# An antibody Fv against a helix-hairpin-helix protein from Ignavibacteria

The surface covered here belongs to a helix-hairpin-helix domain-containing protein from an Ignavibacteria bacterium. It combines an extended loop, carrying both hydrophobic and acidic side chains, with parts of two helices and the turn that follows one of them.

Target sequence: MAASEDSLKSLKVIPAEDTNTELVFEVIDINTASKEQLTGLPGVGESTAEKIISYRNNNKFRKAEDIMNVKGIGKKKFGKMKNFIKTE

Starting antibody Fv: VH: EVQLQQSGTVLARPGTSVKMSCKASGYTSTSPYMHWVKQRPGQGLEWIGSINPKTGKANYKQKFKGKAKLTAVTSASTAYMEVNSLTNEDSAVYYCTRGPVGPVLAYWGQGTLVTVSA VL: DIQMTQTTSSLSASLGDRVTIGCRASQDINGLVNWYQQKPDGAVRLLIYYENRLQSGVPSRFSGSGSGTHFSLTISNLEQEDIGTYFCHQAFKFLTTFGSGTKLEIK

In silico complex, binder last:
């Protein structure tokens, strides 16, 4: 109990400077992302996001390309989203 | 509906600093990143940088590194930008903007006008 | 960096006209272009995202299209409220960038 509070206090101070100069959009881990996060991907609406979640309950995505195993996600959609997804 | 409310107009002297705010309210946003955009009078939109308010991690366009400082207070749903060492080149409207996860900036603040004059 | 070019800086049209605003990317962006409207009072809103998807609450007279590295925003049946400046925006990767804007005026 006391150790967890001290750990949280030590994690509160993160410098906001000295990062890279490129824009960093969030890259989504498709094995853990929420439905809301998934719907932010190009070509993914609420129905497709539900299919992704249903698929991953029984099948871990081992690489980004495995998202194409989900019904409704083909090569064209994967090409649009590939820079915004990861499996780790 | 998500709303981004920005702090009011700033009249500032050269060499000083300004810190402006952007408070998020309404429907819960899915994207962690808050983005900042500069617009000089009669000019276009220029991306400054972004911050993840949960981690405090910020990223800047090279020309703004050291000039702008992005911070956030997650419990207050508020992001901040400080612009230091003000010159006439810093006179602009500054927007905060965010969107759902992914590269879409769906929500925009009303802008903060900063005027720097001697 | 990916450059977004809007060669037309200003455009005049009449009420009811069909207006097309162009934007060219300096490299392939896989259709990941968004369009924003800035009203005369400075308010900015998203109109179109991912090339041709209409944002919720935006009138259907706005549409987007593209071929290769060329993208277009079309306003059918121009209305007075459509006065403003229109920006394209690439969101494909890395440093996100905006076009220089096209100011739309009603004559």
């Amino acid at each position: 109990m006391a150790a967890s509070e001290d750990s949280l206090k030590s994690l509160k101070v993160i410098p906001a400077e000295d990062t890279n100069t490129e824009l960093v959009f969030e890259v989504i881990d498709i094995n853990t992302a929420s439905k809301e996060q998934l719907t932010g991907l190009p070509g993914v609406g609420e129905s497709t996001a539900e299919k992704i979640i249903s698929y991953r309950n029984n099948n871990k995505f081992r690489k980004a390309e495995d998202i194409m195993n989900v019904k409704g996600i083909g090569k064209k959609k994967f090409g649009k989203m590939k820079n915004f997804i990861k499996t780790e | 509906e998500v709303q981004l409310q920005q702090s009011g107009t700033v009249l500032a002297r050269p060499g000083t600093s300004v810190k402006m705010s952007c408070k998020a309210s309404g429907y819960t946003s899915t994207s962690p990143y808050m983005h900042w955009v500069k617009q000089r009078p009669g000019q276009g939109l220029e991306w400054i940088g972004s911050i993840n308010p949960k981690t405090g991690k910020a990223n800047y366009k090279q020309k703004f590194k050291g000039k702008a400082k992005l911070t956030a207070v997650t419990s207050a749903s508020t992001a901040y930008m400080e612009v230091n060492s003000l010159t006439n080149e810093d006179s602009a409207v500054y927007y905060c903007t965010r969107g759902p996860v992914g590269p879409v900036l769906a929500y925009w603040g009303q802008g903060t006008l900063v005027t720097v004059s001697a | 960096d990916i450059q977004m070019t809007q060669t037309t800086s200003s455009l005049s049209a009449s009420l009811g006209d069909r207006v097309t605003i162009g934007c060219r990317a300096s490299q392939d962006i896989n259709g990941l272009v968004n369009w924003y409207q800035q009203k005369p009072d400075g308010a900015v809103r998203l109109l179109i995202y991912y090339e041709n998807r209409l944002q919720s609450g935006v009138p259907s007279r706005f549409s987007g299209s593209g071929s290769g590295t060329h993208f277009s925003l079309t306003i059918s049946n121009l209305e007075q409220e459509d006065i403003g400046t229109y920006f394209c925006h690439q969101a494909f990767k890395f440093l996100t960038t905006f076009g220089s804007g096209t100011k739309l005026e009603i004559k």

Numbering runs sequentially along each chain. Antibody residues are marked heavy-chain or light-chain, and unmarked residues belong to the target. All structures and binding changes come from computation, with nothing measured at the bench. Each step is made on, and compared with, the working design, the best one so far.

## The rim: CDR-H2, CDR-L1 and CDR-L2

Step 1 is heavy-chain N59→I in CDR-H2, where the asparagine only grazes E22 and V24. The variant is predicted to bind more weakly and is dropped. The model cannot place it with confidence, and such faint original contacts do little to explain why.

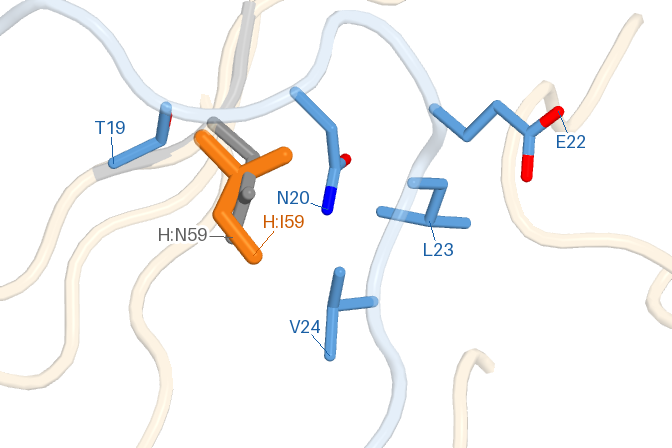
Heavy-chain N59→I near E22, L23 and V24, with the old side chain gray, the new one orange and target residues blue. Only one of the repeated predictions is pictured each time, with dashes for its possible hydrogen bonds; the text counts only contacts that most of the models share.

Step 2 is light-chain N30→D in CDR-L1, at an asparagine that hydrogen-bonds to the backbone of G79. By the model, the antibody becomes less likely to bind, so the asparagine stays. No dependable pose emerges. Aspartate has nearly the same shape but lacks the amide donor, which may matter if the partner is a backbone carbonyl.

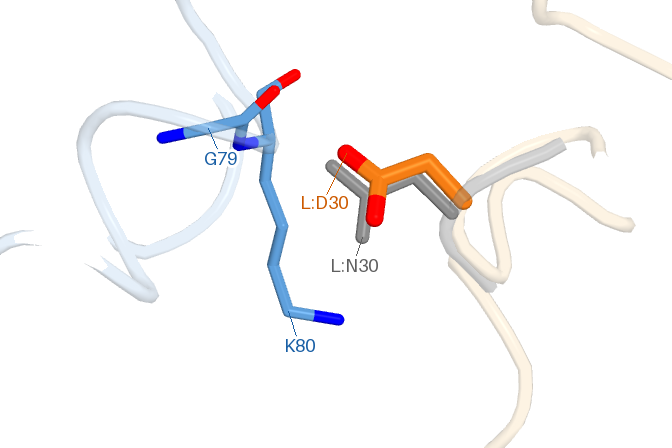
Light-chain N30→D beside G79 and K80, overlaid on the earlier pose.

Step 3 is light-chain Y50→M in CDR-L2. The tyrosine hydrogen-bonds to the backbone of G40 and lies against L41 and P42. Predicted binding weakens, and the replacement is set aside. The complex is too uncertain to read, but a flexible methionine plausibly covers this turn less well than a flat ring.

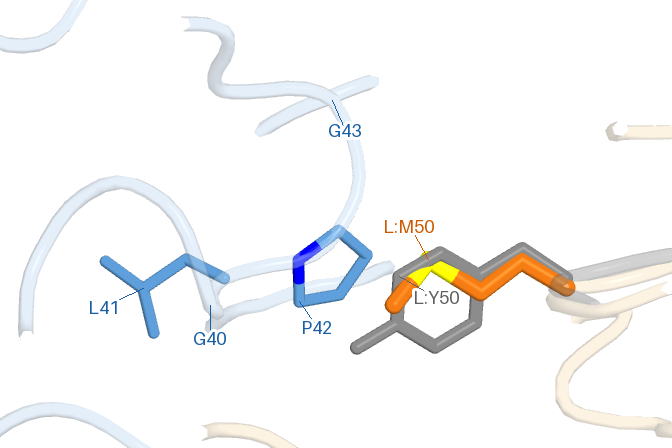
Light-chain Y50→M beside G40, L41, P42 and G43.

## The heavy chain along the extended loop

Step 4 pairs heavy-chain P32→H and Y33→F in CDR-H1, where both original residues rest against E26. The pair is predicted to bind more tightly and enters the working design. The pose shifts: heavy-chain H32 hydrogen-bonds to E26, heavy-chain F33 stretches along L23, V24, F25 and E26, and heavy-chain S50 gains a hydrogen bond to the V24 backbone. A donor for the glutamate and a nonpolar ring for its hydrophobic neighbors seem to suit this loop, though the two effects cannot be separated.

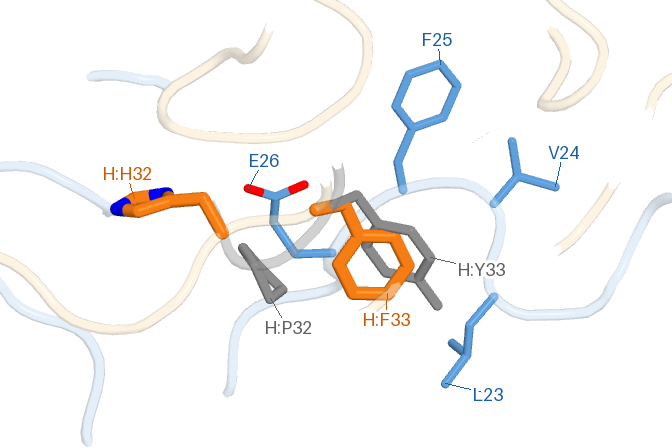
Heavy-chain P32→H and Y33→F along L23 to E26, with the old binder overlaid on the new pose.

Step 5 combines heavy-chain S29→G and F33→D. The serine has no lasting contact, while the phenylalanine spans L23 to E26. This variant is less likely to bind, by the model, and is discarded. Its placement is unreliable. Aspartate would remove the ring and bring negative charge near E26, though the glycine could also loosen the CDR.

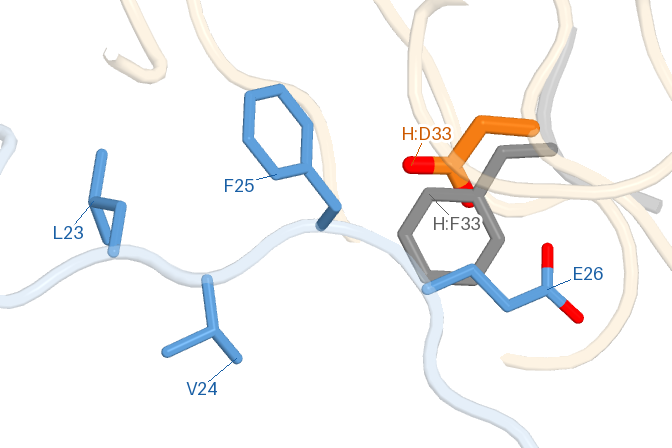
Heavy-chain F33→D beside L23, V24, F25 and E26.

Step 6 makes heavy-chain S50→Y and light-chain R53→L. The serine bonds to the V24 backbone, and the arginine brushes T39, L41, G43 and V44. The model expects weaker binding, so neither is kept. It finds no convincing arrangement. Tyrosine may crowd a space that fits serine, but the leucine could contribute too.

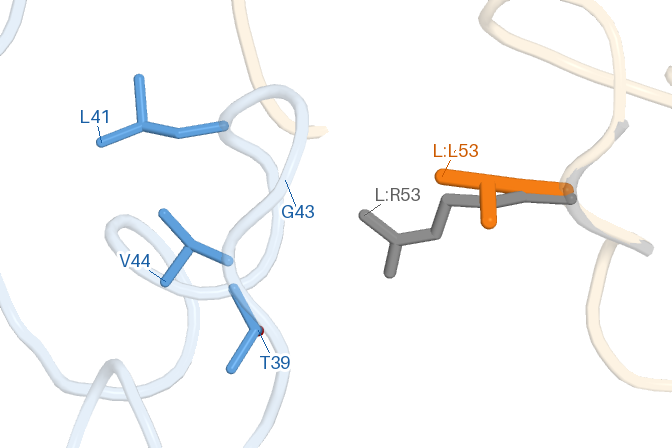
Light-chain R53→L near T39, L41, G43 and V44.

## The G40–P42 turn and CDR-H3

Step 7 is light-chain Y50→L, at the tyrosine that bonds to G40 and covers L41 and P42. The result is predicted to bind more weakly, and tyrosine remains. The binding geometry is again unresolved. Together with methionine, leucine suggests that hydrophobicity alone is insufficient here.

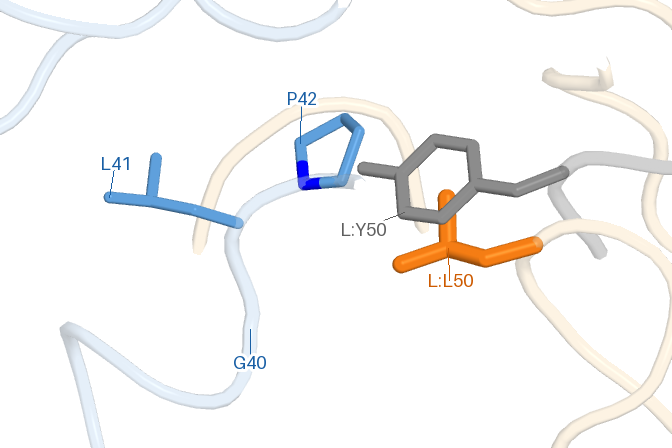
Light-chain Y50→L beside G40, L41 and P42.

Step 8 is light-chain V33→L, at a CDR-L1 residue with no steady hold on the target. Predicted binding is essentially unchanged, and the working design stands. The leucine also stays clear of the target. Elsewhere heavy-chain H35 meets V24 and heavy-chain N59 bonds to the E22 backbone, without evident benefit.

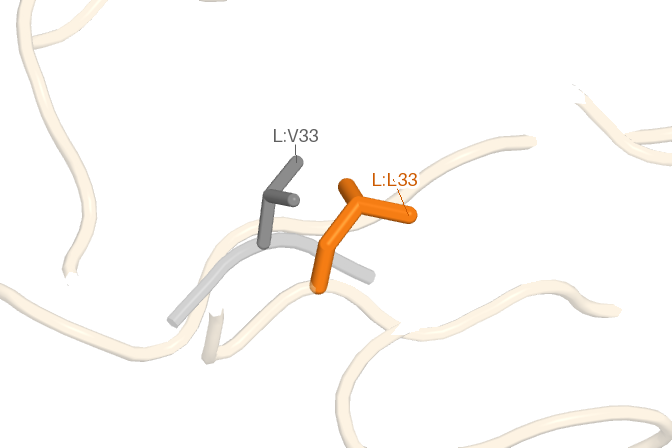
Light-chain V33→L, with no target residue close enough to draw.

Step 9 is heavy-chain P100→T in CDR-H3, where the proline just reaches E26. The model finds this variant more likely to bind, and it becomes the working design. Threonine touches E26 just as lightly, but the pose moves and heavy-chain N59 settles against L23. The local contacts do not explain the gain; releasing proline's backbone constraint may let the loop sit better.

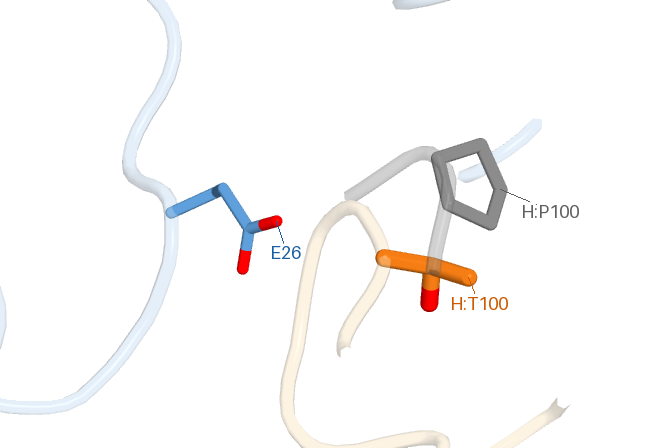
Heavy-chain P100→T beside E26.

Step 10 joins heavy-chain S31→Y with light-chain Y50→N. The serine skims E26, and the tyrosine holds G40, L41 and P42. Predicted binding falls sharply, and both are dropped. No trustworthy complex is obtained. Losing the ring is a likely cause given the earlier replacements there, although the added heavy-chain bulk is not tested alone.

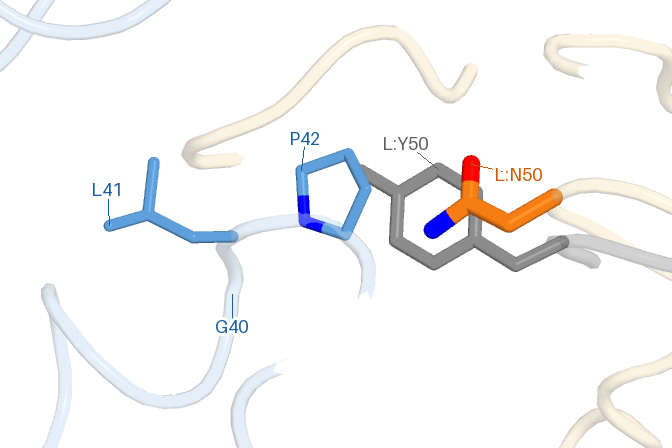
Light-chain Y50→N beside G40, L41 and P42.

Step 11 is heavy-chain P103→Q, at a CDR-H3 proline that lies against F25 and F84. The antibody is predicted to bind more tightly, and glutamine is carried forward. It keeps F25 but gives up F84. As the pose shifts, light-chain F94 gains L23 and F25, while V24 loses its contacts with heavy-chain F33 and W47 and its bond to heavy-chain S50. The benefit probably comes from reseating the interface as a whole.

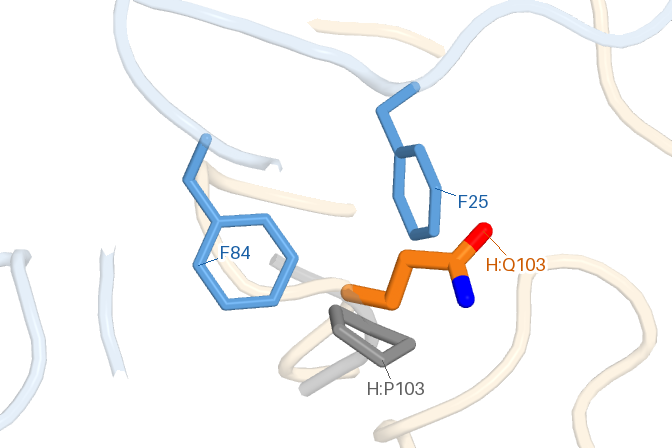
Heavy-chain P103→Q near F25 and F84.

Step 12 is light-chain Y50→R, with the tyrosine still bonded to G40 and set against L41 and P42. By the model, this variant is far less likely to bind, and it is discarded. Its pose is uncertain. Arginine can donate hydrogen bonds, but a long charged chain appears to be a poor substitute for the aromatic ring.

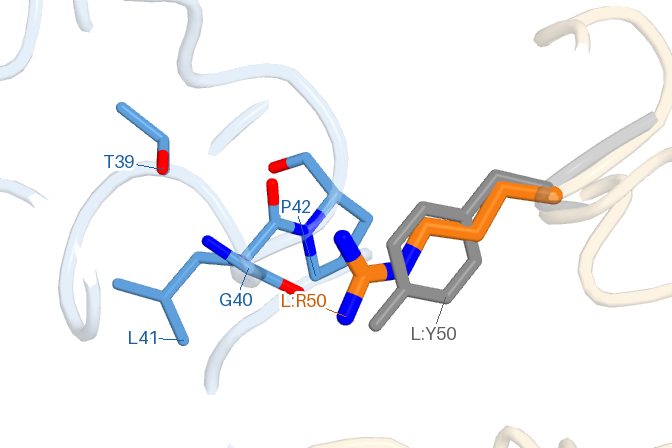
Light-chain Y50→R near T39, G40, L41 and P42.

## CDR-L3 and the neighboring loops

Step 13 makes light-chain R53→S and F94→S. The arginine by now hydrogen-bonds to the backbones of T39 and L41, and the phenylalanine lies along L23, V24 and F25. Tighter binding is predicted, and both join the working design. Light-chain S53 leaves the target, while light-chain S94 keeps all its predecessor's neighbors and bonds to the L23 backbone. Heavy-chain H32 closes against E26, heavy-chain F33 regains V24, and heavy-chain G102 forms a backbone-to-backbone bond with E26. Light-chain Y50 loses its G40 bond and its L41 contact. Smaller side chains may let the extended loop nestle closer, but neither replacement can be credited alone.

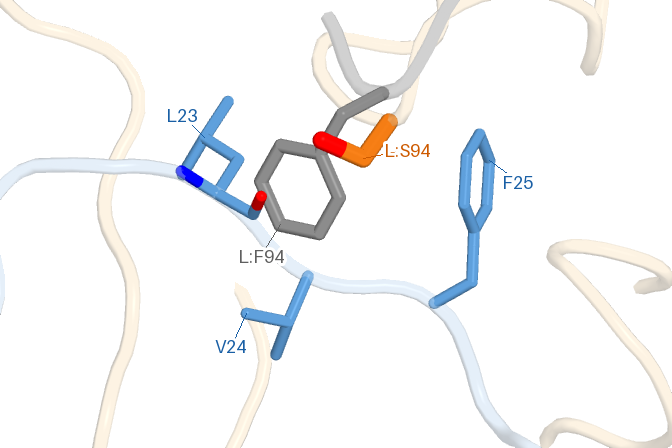
Light-chain F94→S along L23, V24 and F25.

Step 14 combines heavy-chain V104→K and light-chain N30→L. The valine makes no persistent contact, and the asparagine now rests on K80. The pair is predicted to bind more weakly and is not retained. Lysine only grazes G40, and leucine only brushes G79 and K80. The looser contact with K80 may contribute, but the lysine could equally be responsible.

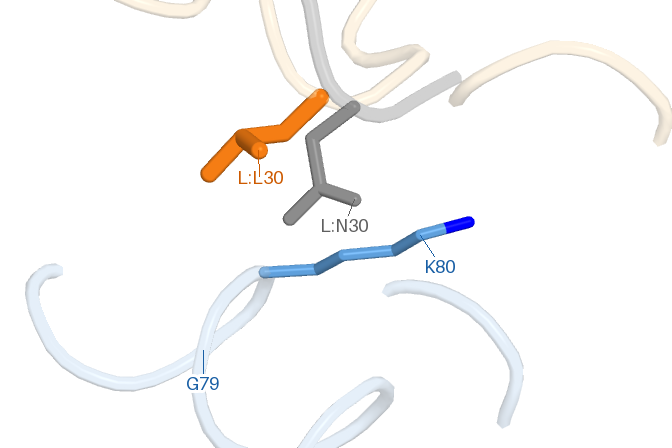
Light-chain N30→L beside G79 and K80.

Step 15 pairs heavy-chain A58→T with light-chain K93→S. The alanine is off the interface, and the lysine lightly touches F25. The variant is about as likely to bind as before, by the model, so the working design is unchanged. Threonine stays away from the target and serine remains marginal to F25, suggesting that little depends on these side chains.

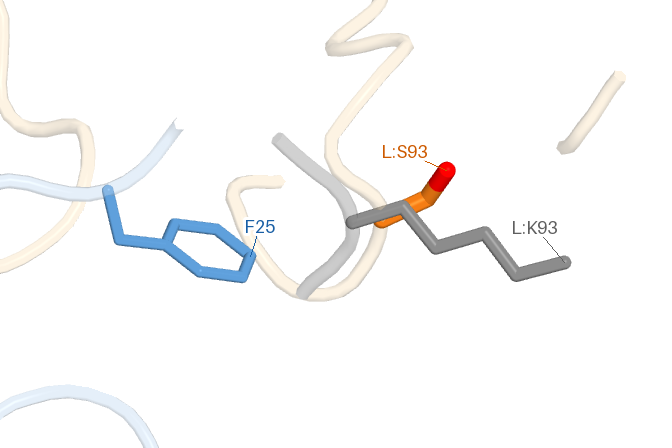
Light-chain K93→S near F25.

Step 16 is heavy-chain V104→K alone, at the valine with no steady target contact. Predicted binding weakens, and valine stays. Lysine again just reaches G40, which does not explain the loss; valine may instead support CDR-H3 from within the antibody. Lysine could therefore account for step 14, leaving the effect of light-chain N30→L open.

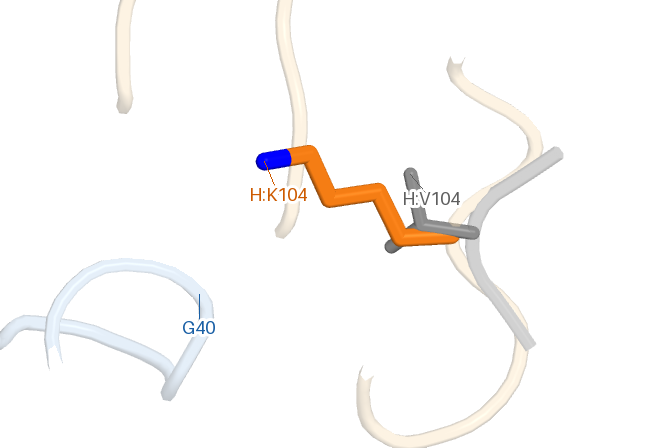
Heavy-chain V104→K near G40.

Step 17 makes heavy-chain G102→S and light-chain A91→P. The glycine shares a backbone hydrogen bond with E26, and the alanine skims F25 and F84. The model predicts much weaker binding, and both are dropped. In a shifted pose, serine bonds to the G40 backbone and meets P42 and F84, while proline remains peripheral. Heavy-chain N52 bonds to E26 and the light-chain F92 backbone to N83. However, heavy-chain H32 and position 102 both release E26, and heavy-chain F33 loses V24. The new bonds apparently cannot replace that grip, whichever replacement disrupts it.

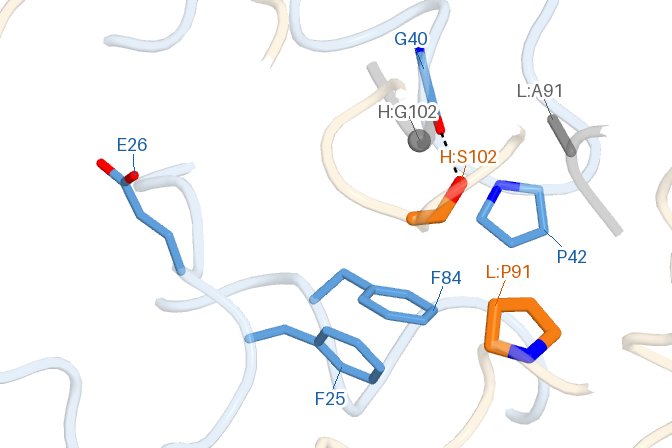
Heavy-chain G102→S and light-chain A91→P among F25, E26, G40, P42 and F84.

## The whole interface

The best design overall comes from step 13. It carries heavy-chain P32→H, Y33→F, P100→T and P103→Q, with light-chain R53→S and F94→S. It is predicted to bind far more tightly than the start, through a confidently modelled interface.

Final antibody Fv: VH: EVQLQQSGTVLARPGTSVKMSCKASGYTSTSHFMHWVKQRPGQGLEWIGSINPKTGKANYKQKFKGKAKLTAVTSASTAYMEVNSLTNEDSAVYYCTRGTVGQVLAYWGQGTLVTVSA VL: DIQMTQTTSSLSASLGDRVTIGCRASQDINGLVNWYQQKPDGAVRLLIYYENSLQSGVPSRFSGSGSGTHFSLTISNLEQEDIGTYFCHQAFKSLTTFGSGTKLEIK

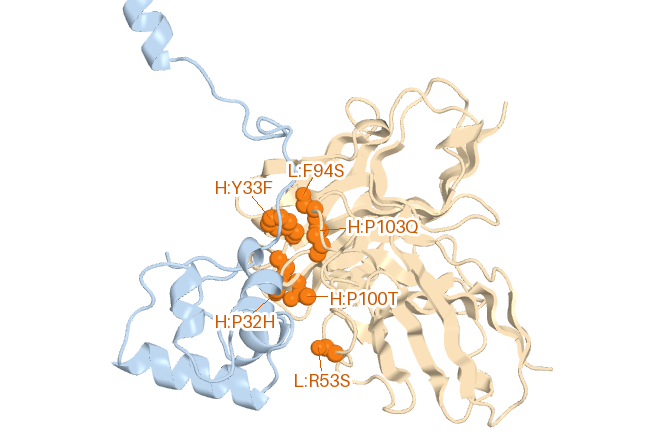
The final complex, with the target pale blue, the binder pale orange and side chains that differ from the start as orange spheres.

The predictions favor a close grip on L23 to E26. E26 takes hydrogen bonds from heavy-chain H32 and from the backbones of heavy-chain F33, T100 and G102. The hydrophobic residues before it suit a ring at heavy-chain 33 and a small polar residue at light-chain 94, with heavy-chain W47 and N59 and light-chain L95 around L23. In CDR-H3, threonine at 100 and glutamine at 103 are each preferred to proline.

On the adjoining patch, the model favors nonpolar cover. Heavy-chain V101 meets I28, G40, L41 and F84, and light-chain L32 and Y50 cover P42 and F84. Light-chain Y49 bonds to the T39 backbone, and light-chain N30 rests on K80. The tyrosine ring at light-chain 50 seems more important than its G40 bond, although no other aromatic residue is tested.

The predictions argue against nonaromatic residues at light-chain 50, aspartate at light-chain 30, isoleucine at heavy-chain 59 and lysine at heavy-chain 104. On paired evidence only, they also discourage an acid at heavy-chain 33, bulk at heavy-chain 50, and replacements that pull heavy-chain H32 and G102 away from E26.